Designing a minibinder against a Rhodobacterales NADH dehydrogenase

The target was NADH dehydrogenase from Rhodobacterales, possibly a single domain of it.

Target sequence: MKTFVKTTTLCLALSPLAAFAQDVEVTDDQLDSLRAAMVTAGCTIADEASATLVETTTGFNEETLSSIVAQLRVLNEIVDASDEGGITLISGACAS

Starting binder sequence: DIREIIRNARELRRLRGEERRERIRKVRREIIYKLRPSSDRAKRLAKRAIRLLKALAELDEEHNPELAEEIIEEIIETLEEIEHQ

Every structure and every effect on binding described here was computed, not measured in an experiment.

1. With Y33M, the binder was predicted to bind far less avidly than the starting design, which remained the reference, the best design so far. Binder Y33, in helix 2, had rested against target I45, V69 and I87 and hydrogen-bonded to E55, with a backbone hydrogen bond to R73. Methionine is hydrophobic but has neither a ring nor a hydroxyl, which may explain why the variant could not be placed reliably on the target.

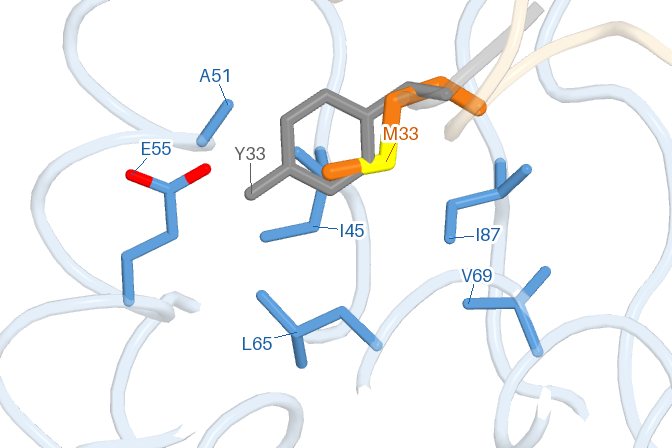
Y33M near target I45, E55, V69 and I87, with the old side chain in gray, the new one in orange and target residues in blue. Throughout, dashed lines are the polar contacts of just the one model drawn; the discussion ignores those that don't recur across predictions.

2. With K34Y and L35Y in place, the binder was expected to bind worse than the reference. Binder K34 had lain against target G85, while L35, in the following loop, only grazed target R73. No dependable binding arrangement emerged. Two large rings may have been hard to accommodate here, but their effects could not be separated.

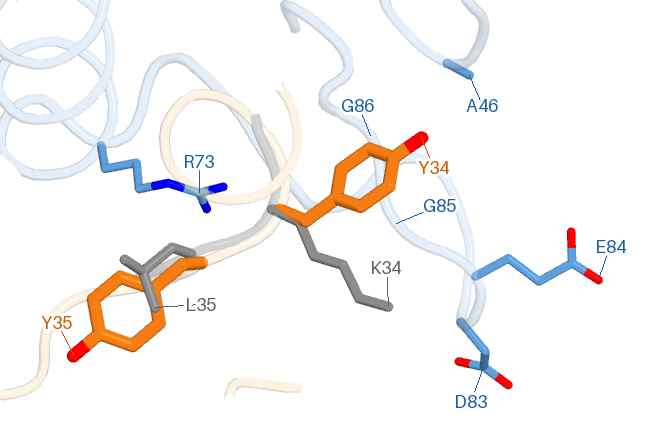
K34Y and L35Y with target R73, E84, G85 and G86.

3. The predicted affinity of the variant carrying R10K and R28M came out behind the reference. Binder R10, in helix 1, had no lasting contact with the target, whereas R28, in helix 2, had packed against target E62 and formed a salt bridge with it. Position 28 was therefore the likelier cause, although it was not changed alone and the variant's placement was uncertain.

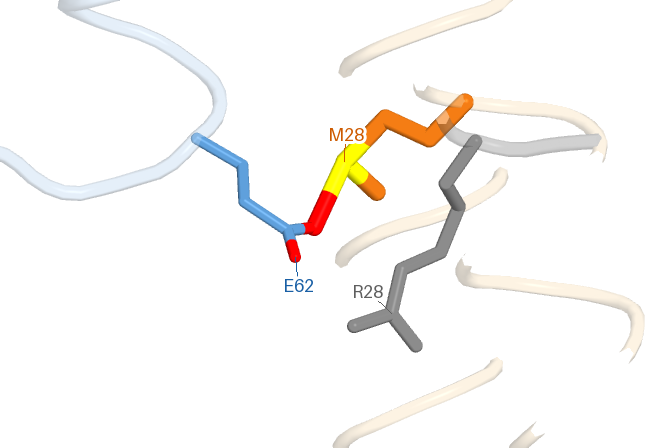
R28M beside target E62.

4. According to the prediction, the variant with R29Y and Y33H bound far worse than the reference. Binder R29 had touched target A51, hydrogen-bonded to T52 and formed a salt bridge with E55, the same glutamate that binder Y33 engaged. The substitutions removed a positive charge and put a smaller, more polar ring at position 33. Either could have been costly, and the modelled complex was too uncertain to tell.

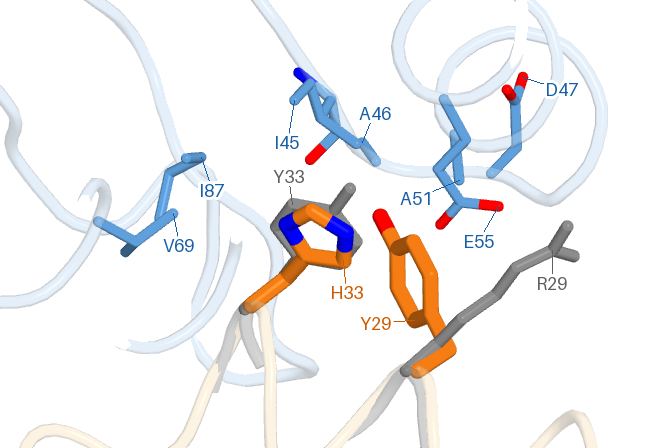
R29Y and Y33H, superimposed on the earlier design's pose, with target I45, A51, E55, V69 and I87.

5. With K43Q, the binder was predicted to bind more avidly, and this variant became the reference. Binder K43, in helix 3, had only brushed target A70. Glutamine made hydrogen bonds to target S66, including its backbone, as suits an amide that can both donate and accept. These bonds apparently outweighed the loss of a salt bridge elsewhere, between binder K54 and target E63.

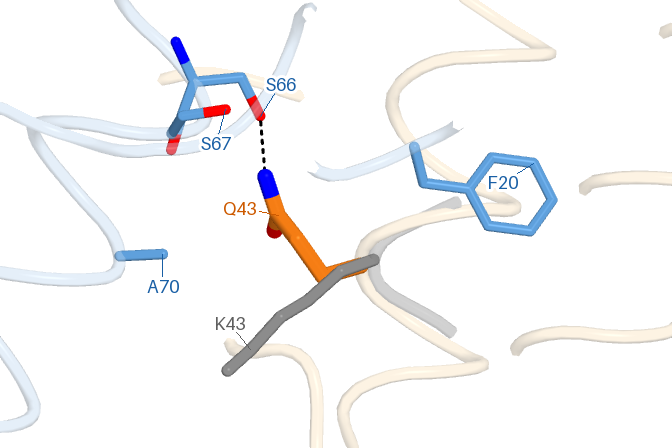
K43Q with target S66, S67 and A70.

6. With K47L in place, computed binding was about the same, so the reference kept its lysine. Binder K47, in helix 3, had packed against target E63 and hydrogen-bonded to S67, and leucine preserved only the packing. Binder R36 also lost its packing against target R73, and binder Q43 its bond to the backbone of target S66. The nonpolar stem of the lysine may have mattered more than its charged tip.

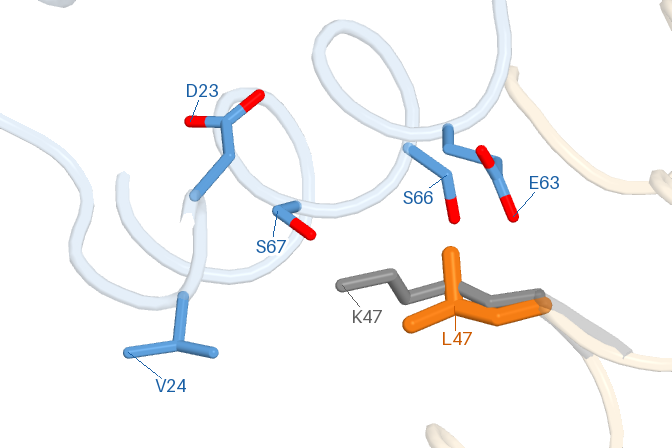
K47L with target E63, S66 and S67.

7. The predicted affinity of the variant with R28I and E58A came out far ahead, and both substitutions passed into the new reference. Binder I28 still lay against target E62, without arginine's salt bridge. Meanwhile binder K54 gained packing against that glutamate and salt bridges to both target E62 and E63. Position 58, in helix 3, made no persistent contact before or after. A compact residue at 28 may have made way for K54, and removing binder E58 may have eased repulsion from an acidic surface, but neither substitution was tested alone.

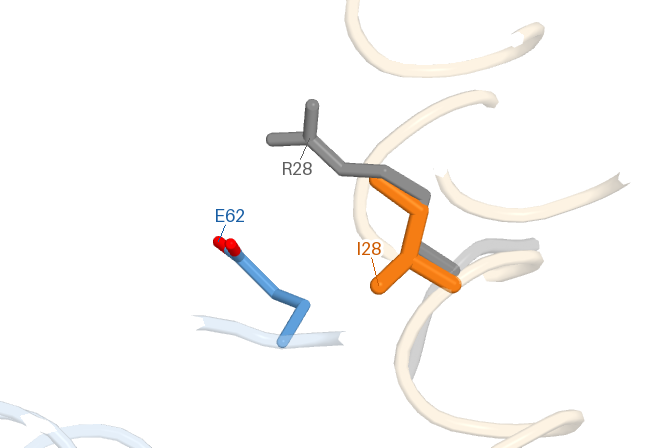
R28I beside target E62.

8. According to the prediction, the K54H variant bound far worse than the reference. In helix 3, binder K54 had paired its charge with target E62 and E63. Histidine packed against E62 and hydrogen-bonded to it, but made neither salt bridge. Being shorter and mostly uncharged at neutral pH, it was probably a poor partner for adjacent carboxylates. A new salt bridge from binder R51 to target E63 did not compensate.

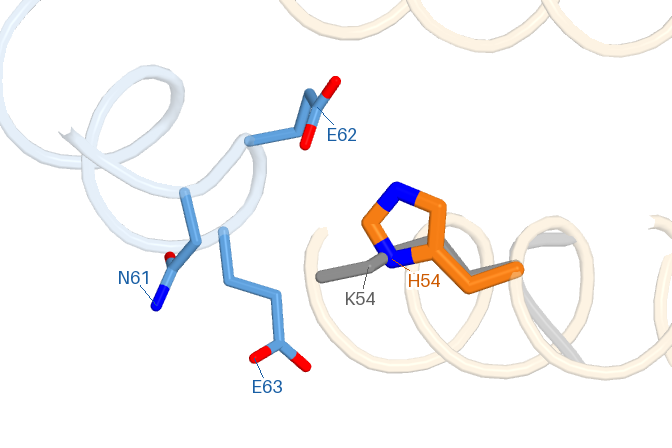
K54H with target N61, E62 and E63.

9. With I50K, the binder was expected to bind far less avidly than the reference. Binder I50, in helix 3, had nestled against target E62 and E63, and with lysine there the model found no convincing fit. A positive charge might seem suited to these neighbors, but glutamates also have nonpolar methylene groups, and close packing against those may have been what this position supplied.

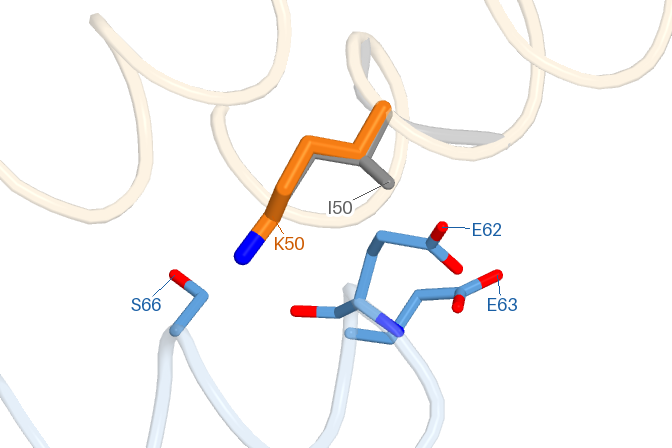
I50K, superimposed on the earlier design's pose, with target E62, E63 and S66.

10. With R29E and K47I in place, modelled binding was far worse than for the reference. Binder R29 had engaged target A51, T52 and E55, but E29 held no stable contact. Binder K47 had contacted target E25, E63 and S67, whereas I47 met target Q71, V74 and L75, because the binder now sat differently. Repulsion between the new glutamate and target E55 was a plausible cause, though a contribution from K47I could not be excluded.

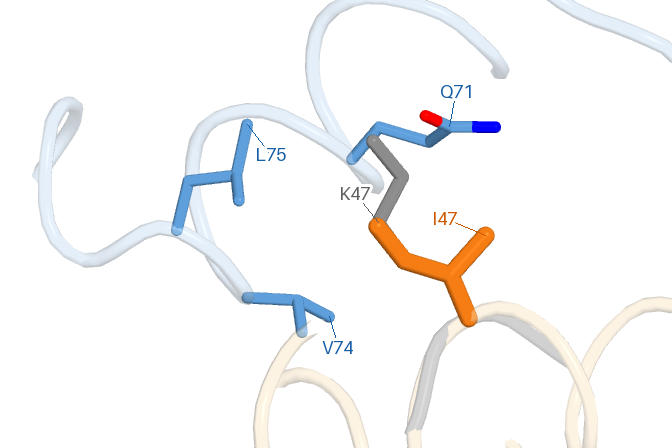
K47I with target Q71, V74 and L75, the earlier binder superimposed on the variant's pose.

11. The computed affinity of the I50R variant fell far behind the reference. In place of isoleucine's packing against target E62 and E63, there was no well-defined complex to inspect. Arginine thus behaved like lysine, strengthening the inference that a long, positively charged side chain could not replace compact packing here, even among acidic residues.

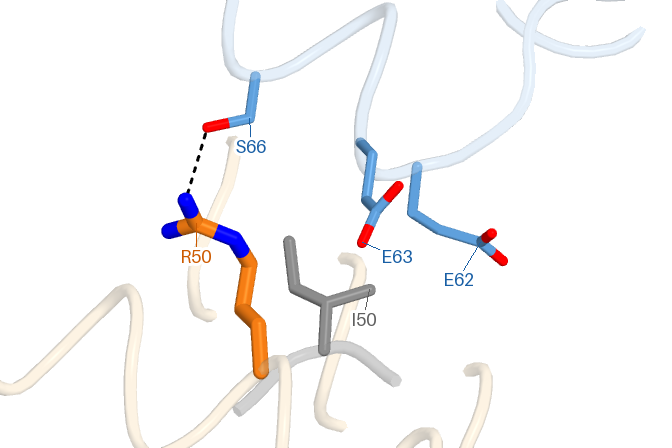
I50R with target E62, E63 and S66.

12. The prediction had the I50Y variant binding far worse than the reference. Again the binder's placement was unreliable. Tyrosine is uncharged, so charge alone could not explain the results at binder position 50. All three replacements reached farther than isoleucine and ended in a polar group, which suggested that the space beside target E62 and E63 suited a short, nonpolar side chain.

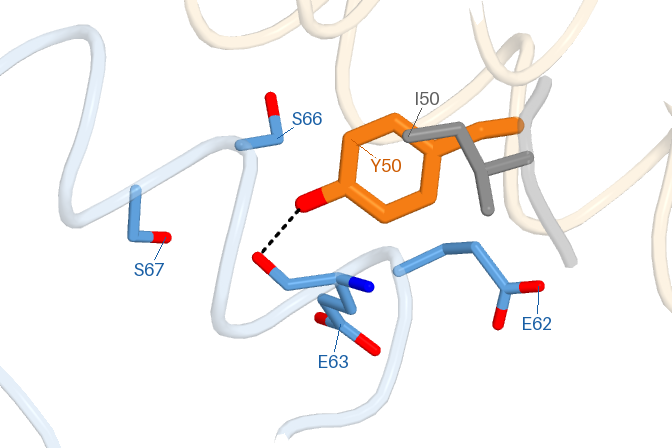
I50Y with target E62, E63, S66 and S67.

13. With Q43F, the binder was predicted to hold the target far less avidly than the reference did. Phenylalanine lay across target S66, S67 and A70, but could not reproduce glutamine's hydrogen bonds to S66. Covering serine hydroxyls without offering them a partner was probably unfavorable. Touching more target residues did not in itself make a better design.

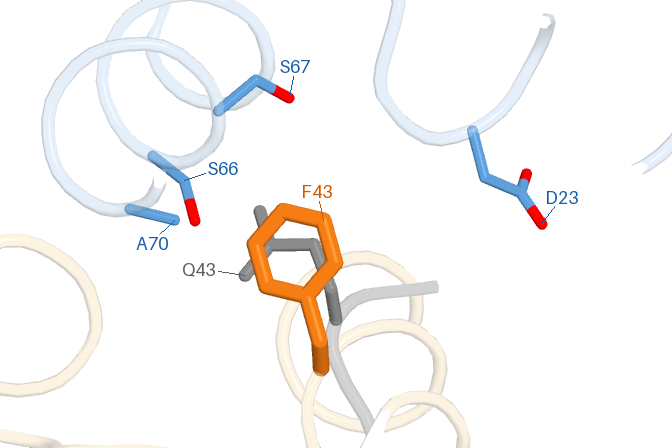
Q43F with target S66, S67 and A70.

14. With R36K in place, the binder was expected to bind better, and the variant became the reference. In the loop between helices 2 and 3, binder K36 did what arginine had done: it formed a salt bridge with target D80 and packed against target R73, close to that residue's positive charge. The unchanged contacts did not explain the gain, though the smaller lysine may have fitted more easily beside R73.

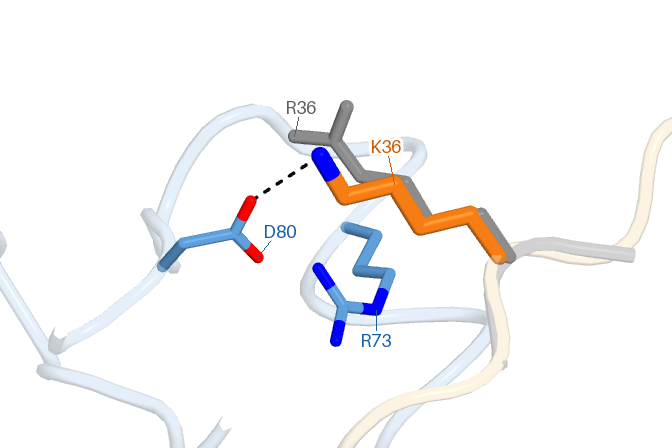
R36K with target R73 and D80.

15. The predicted affinity of the K36A variant came out roughly even with the reference, which stayed unchanged. Alanine still touched target R73, but gave up both the salt bridge to target D80 and the like-charge approach to R73. The lost attraction and the relieved repulsion may have nearly cancelled, a reminder that the value of a salt bridge depends on the charges around it.

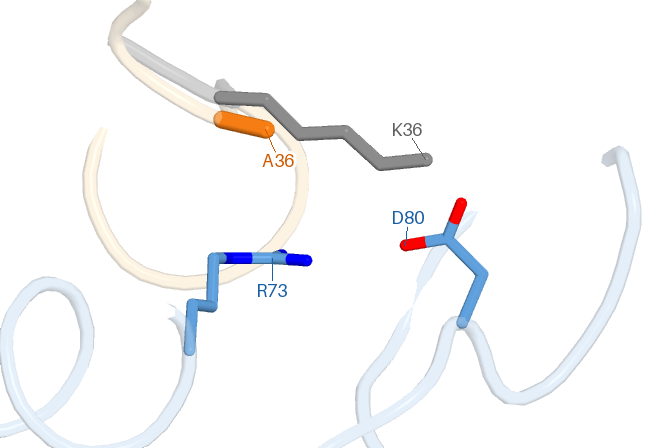
K36A with target R73 and D80.

16. According to the prediction, the I28H variant bound far worse than the reference. Histidine still packed against target E62, but binder K54 lost its salt bridge to that residue and its packing against target E62 and E63. Binder R51 gained a salt bridge to target E63, again without making up the difference. Together with variant 7, this suggested that position 28 mattered partly through its influence on K54.

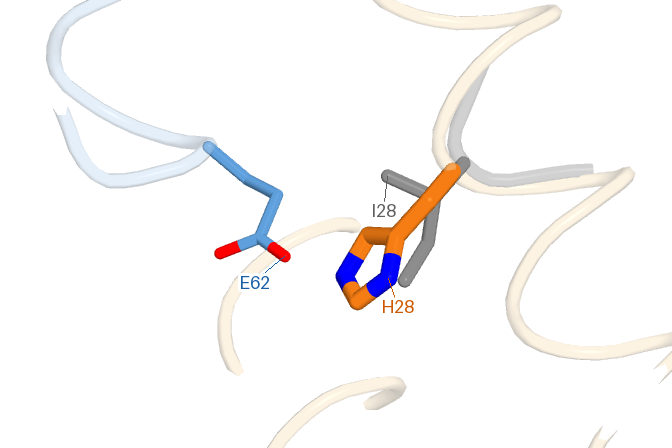
I28H beside target E62.

17. With K34R, the binder was predicted to bind much as before, and the substitution was not carried forward. At the end of helix 2, arginine retained lysine's contact with target G85 and added one with target E84. The extra contact brought no clear benefit, so either long, positive side chain appeared to suit this target loop.

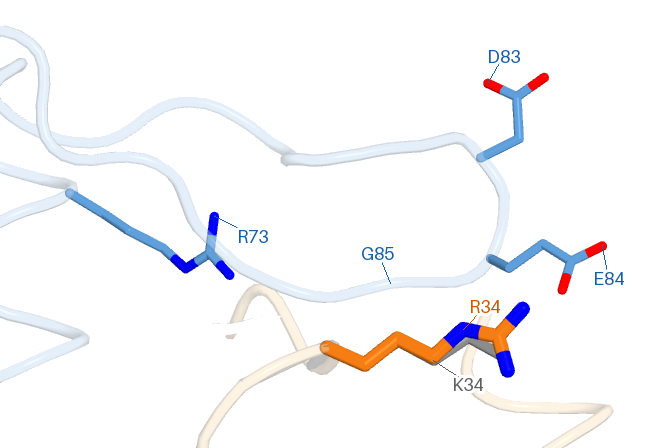
K34R with target R73, D83, E84 and G85.

18. With K36P in place, modelled binding was about level with the reference, which again kept K36. Like alanine, proline touched target R73 without the charge repulsion and lacked the salt bridge to target D80. Binder P37 gained contact with target A70, while binder K47 no longer packed against target E63. The binder loop seemed to tolerate even a residue that restricts the backbone.

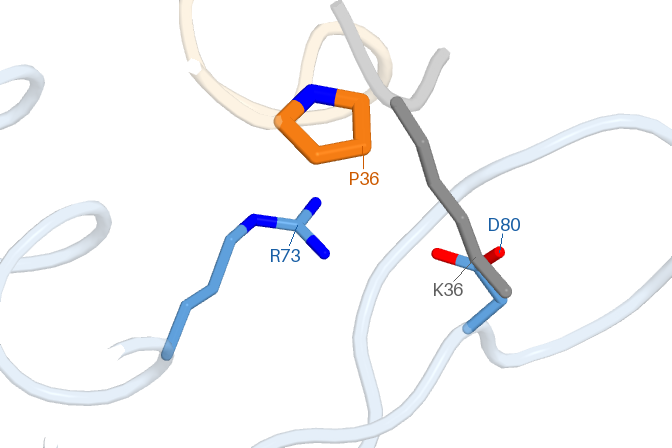
K36P with target R73 and D80.

19. The computed affinity of the K34L variant came out behind the reference. Binder K34 had rested on target G85, whereas leucine only skimmed target R73, G85 and G86. A shorter, branched, neutral side chain may have lacked the reach or charge to engage a loop containing target D83 and E84. That reading also fitted the tolerance of arginine and the result of the double tyrosine variant.

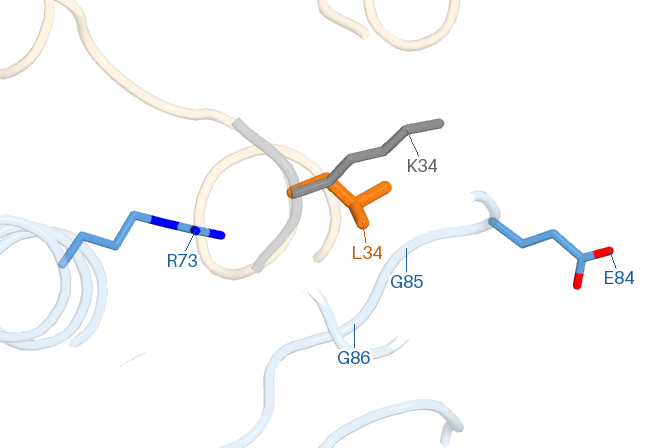
K34L with target R73, E84, G85 and G86.

The best design overall was variant 14, which carried R28I, R36K, K43Q and E58A. It was predicted to bind far better than the starting design, and its interface was modelled with confidence.

Final binder sequence: DIREIIRNARELRRLRGEERRERIRKVIREIIYKLKPSSDRAQRLAKRAIRLLKALAALDEEHNPELAEEIIEEIIETLEEIEHQ

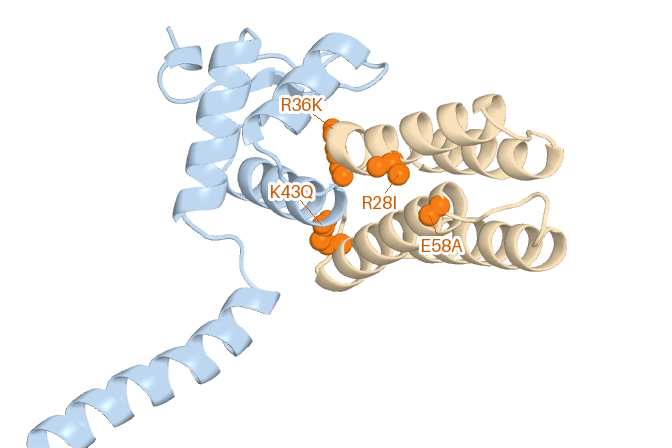
The whole final complex, with the target in pale blue, the binder in pale orange and the side chains that differ from the start as orange spheres.

The predictions favored an interface carried by binder helices 2 and 3. On helix 2, they favored Y33, whose ring met target I45, V69 and I87 and whose hydroxyl could reach E55, together with a positive R29 for the same glutamate, although R29 was never changed alone. Binder I32 on this helix and R51 on helix 3 added packing but were not varied.

Around target E62 and E63, the favored combination was compact isoleucines at binder positions 28 and 50 and a lysine at 54 that paired with both carboxylates. Alanine at 58 accompanied I28, with its own contribution unknown. Binder position 43 did best with a glutamine that hydrogen-bonded to target S66, and position 34 with lysine or arginine. Other positions were more forgiving: 47 accepted leucine, and 36 did better with lysine than arginine while tolerating alanine and proline.

The predictions argued against methionine at binder position 33, histidine at 28 or 54, phenylalanine at 43, leucine at 34, long or bulky side chains at 50 and, less certainly, a negative charge at 29. Although this target surface was acidic, positive charge was favored only where the side chain also appeared to fit.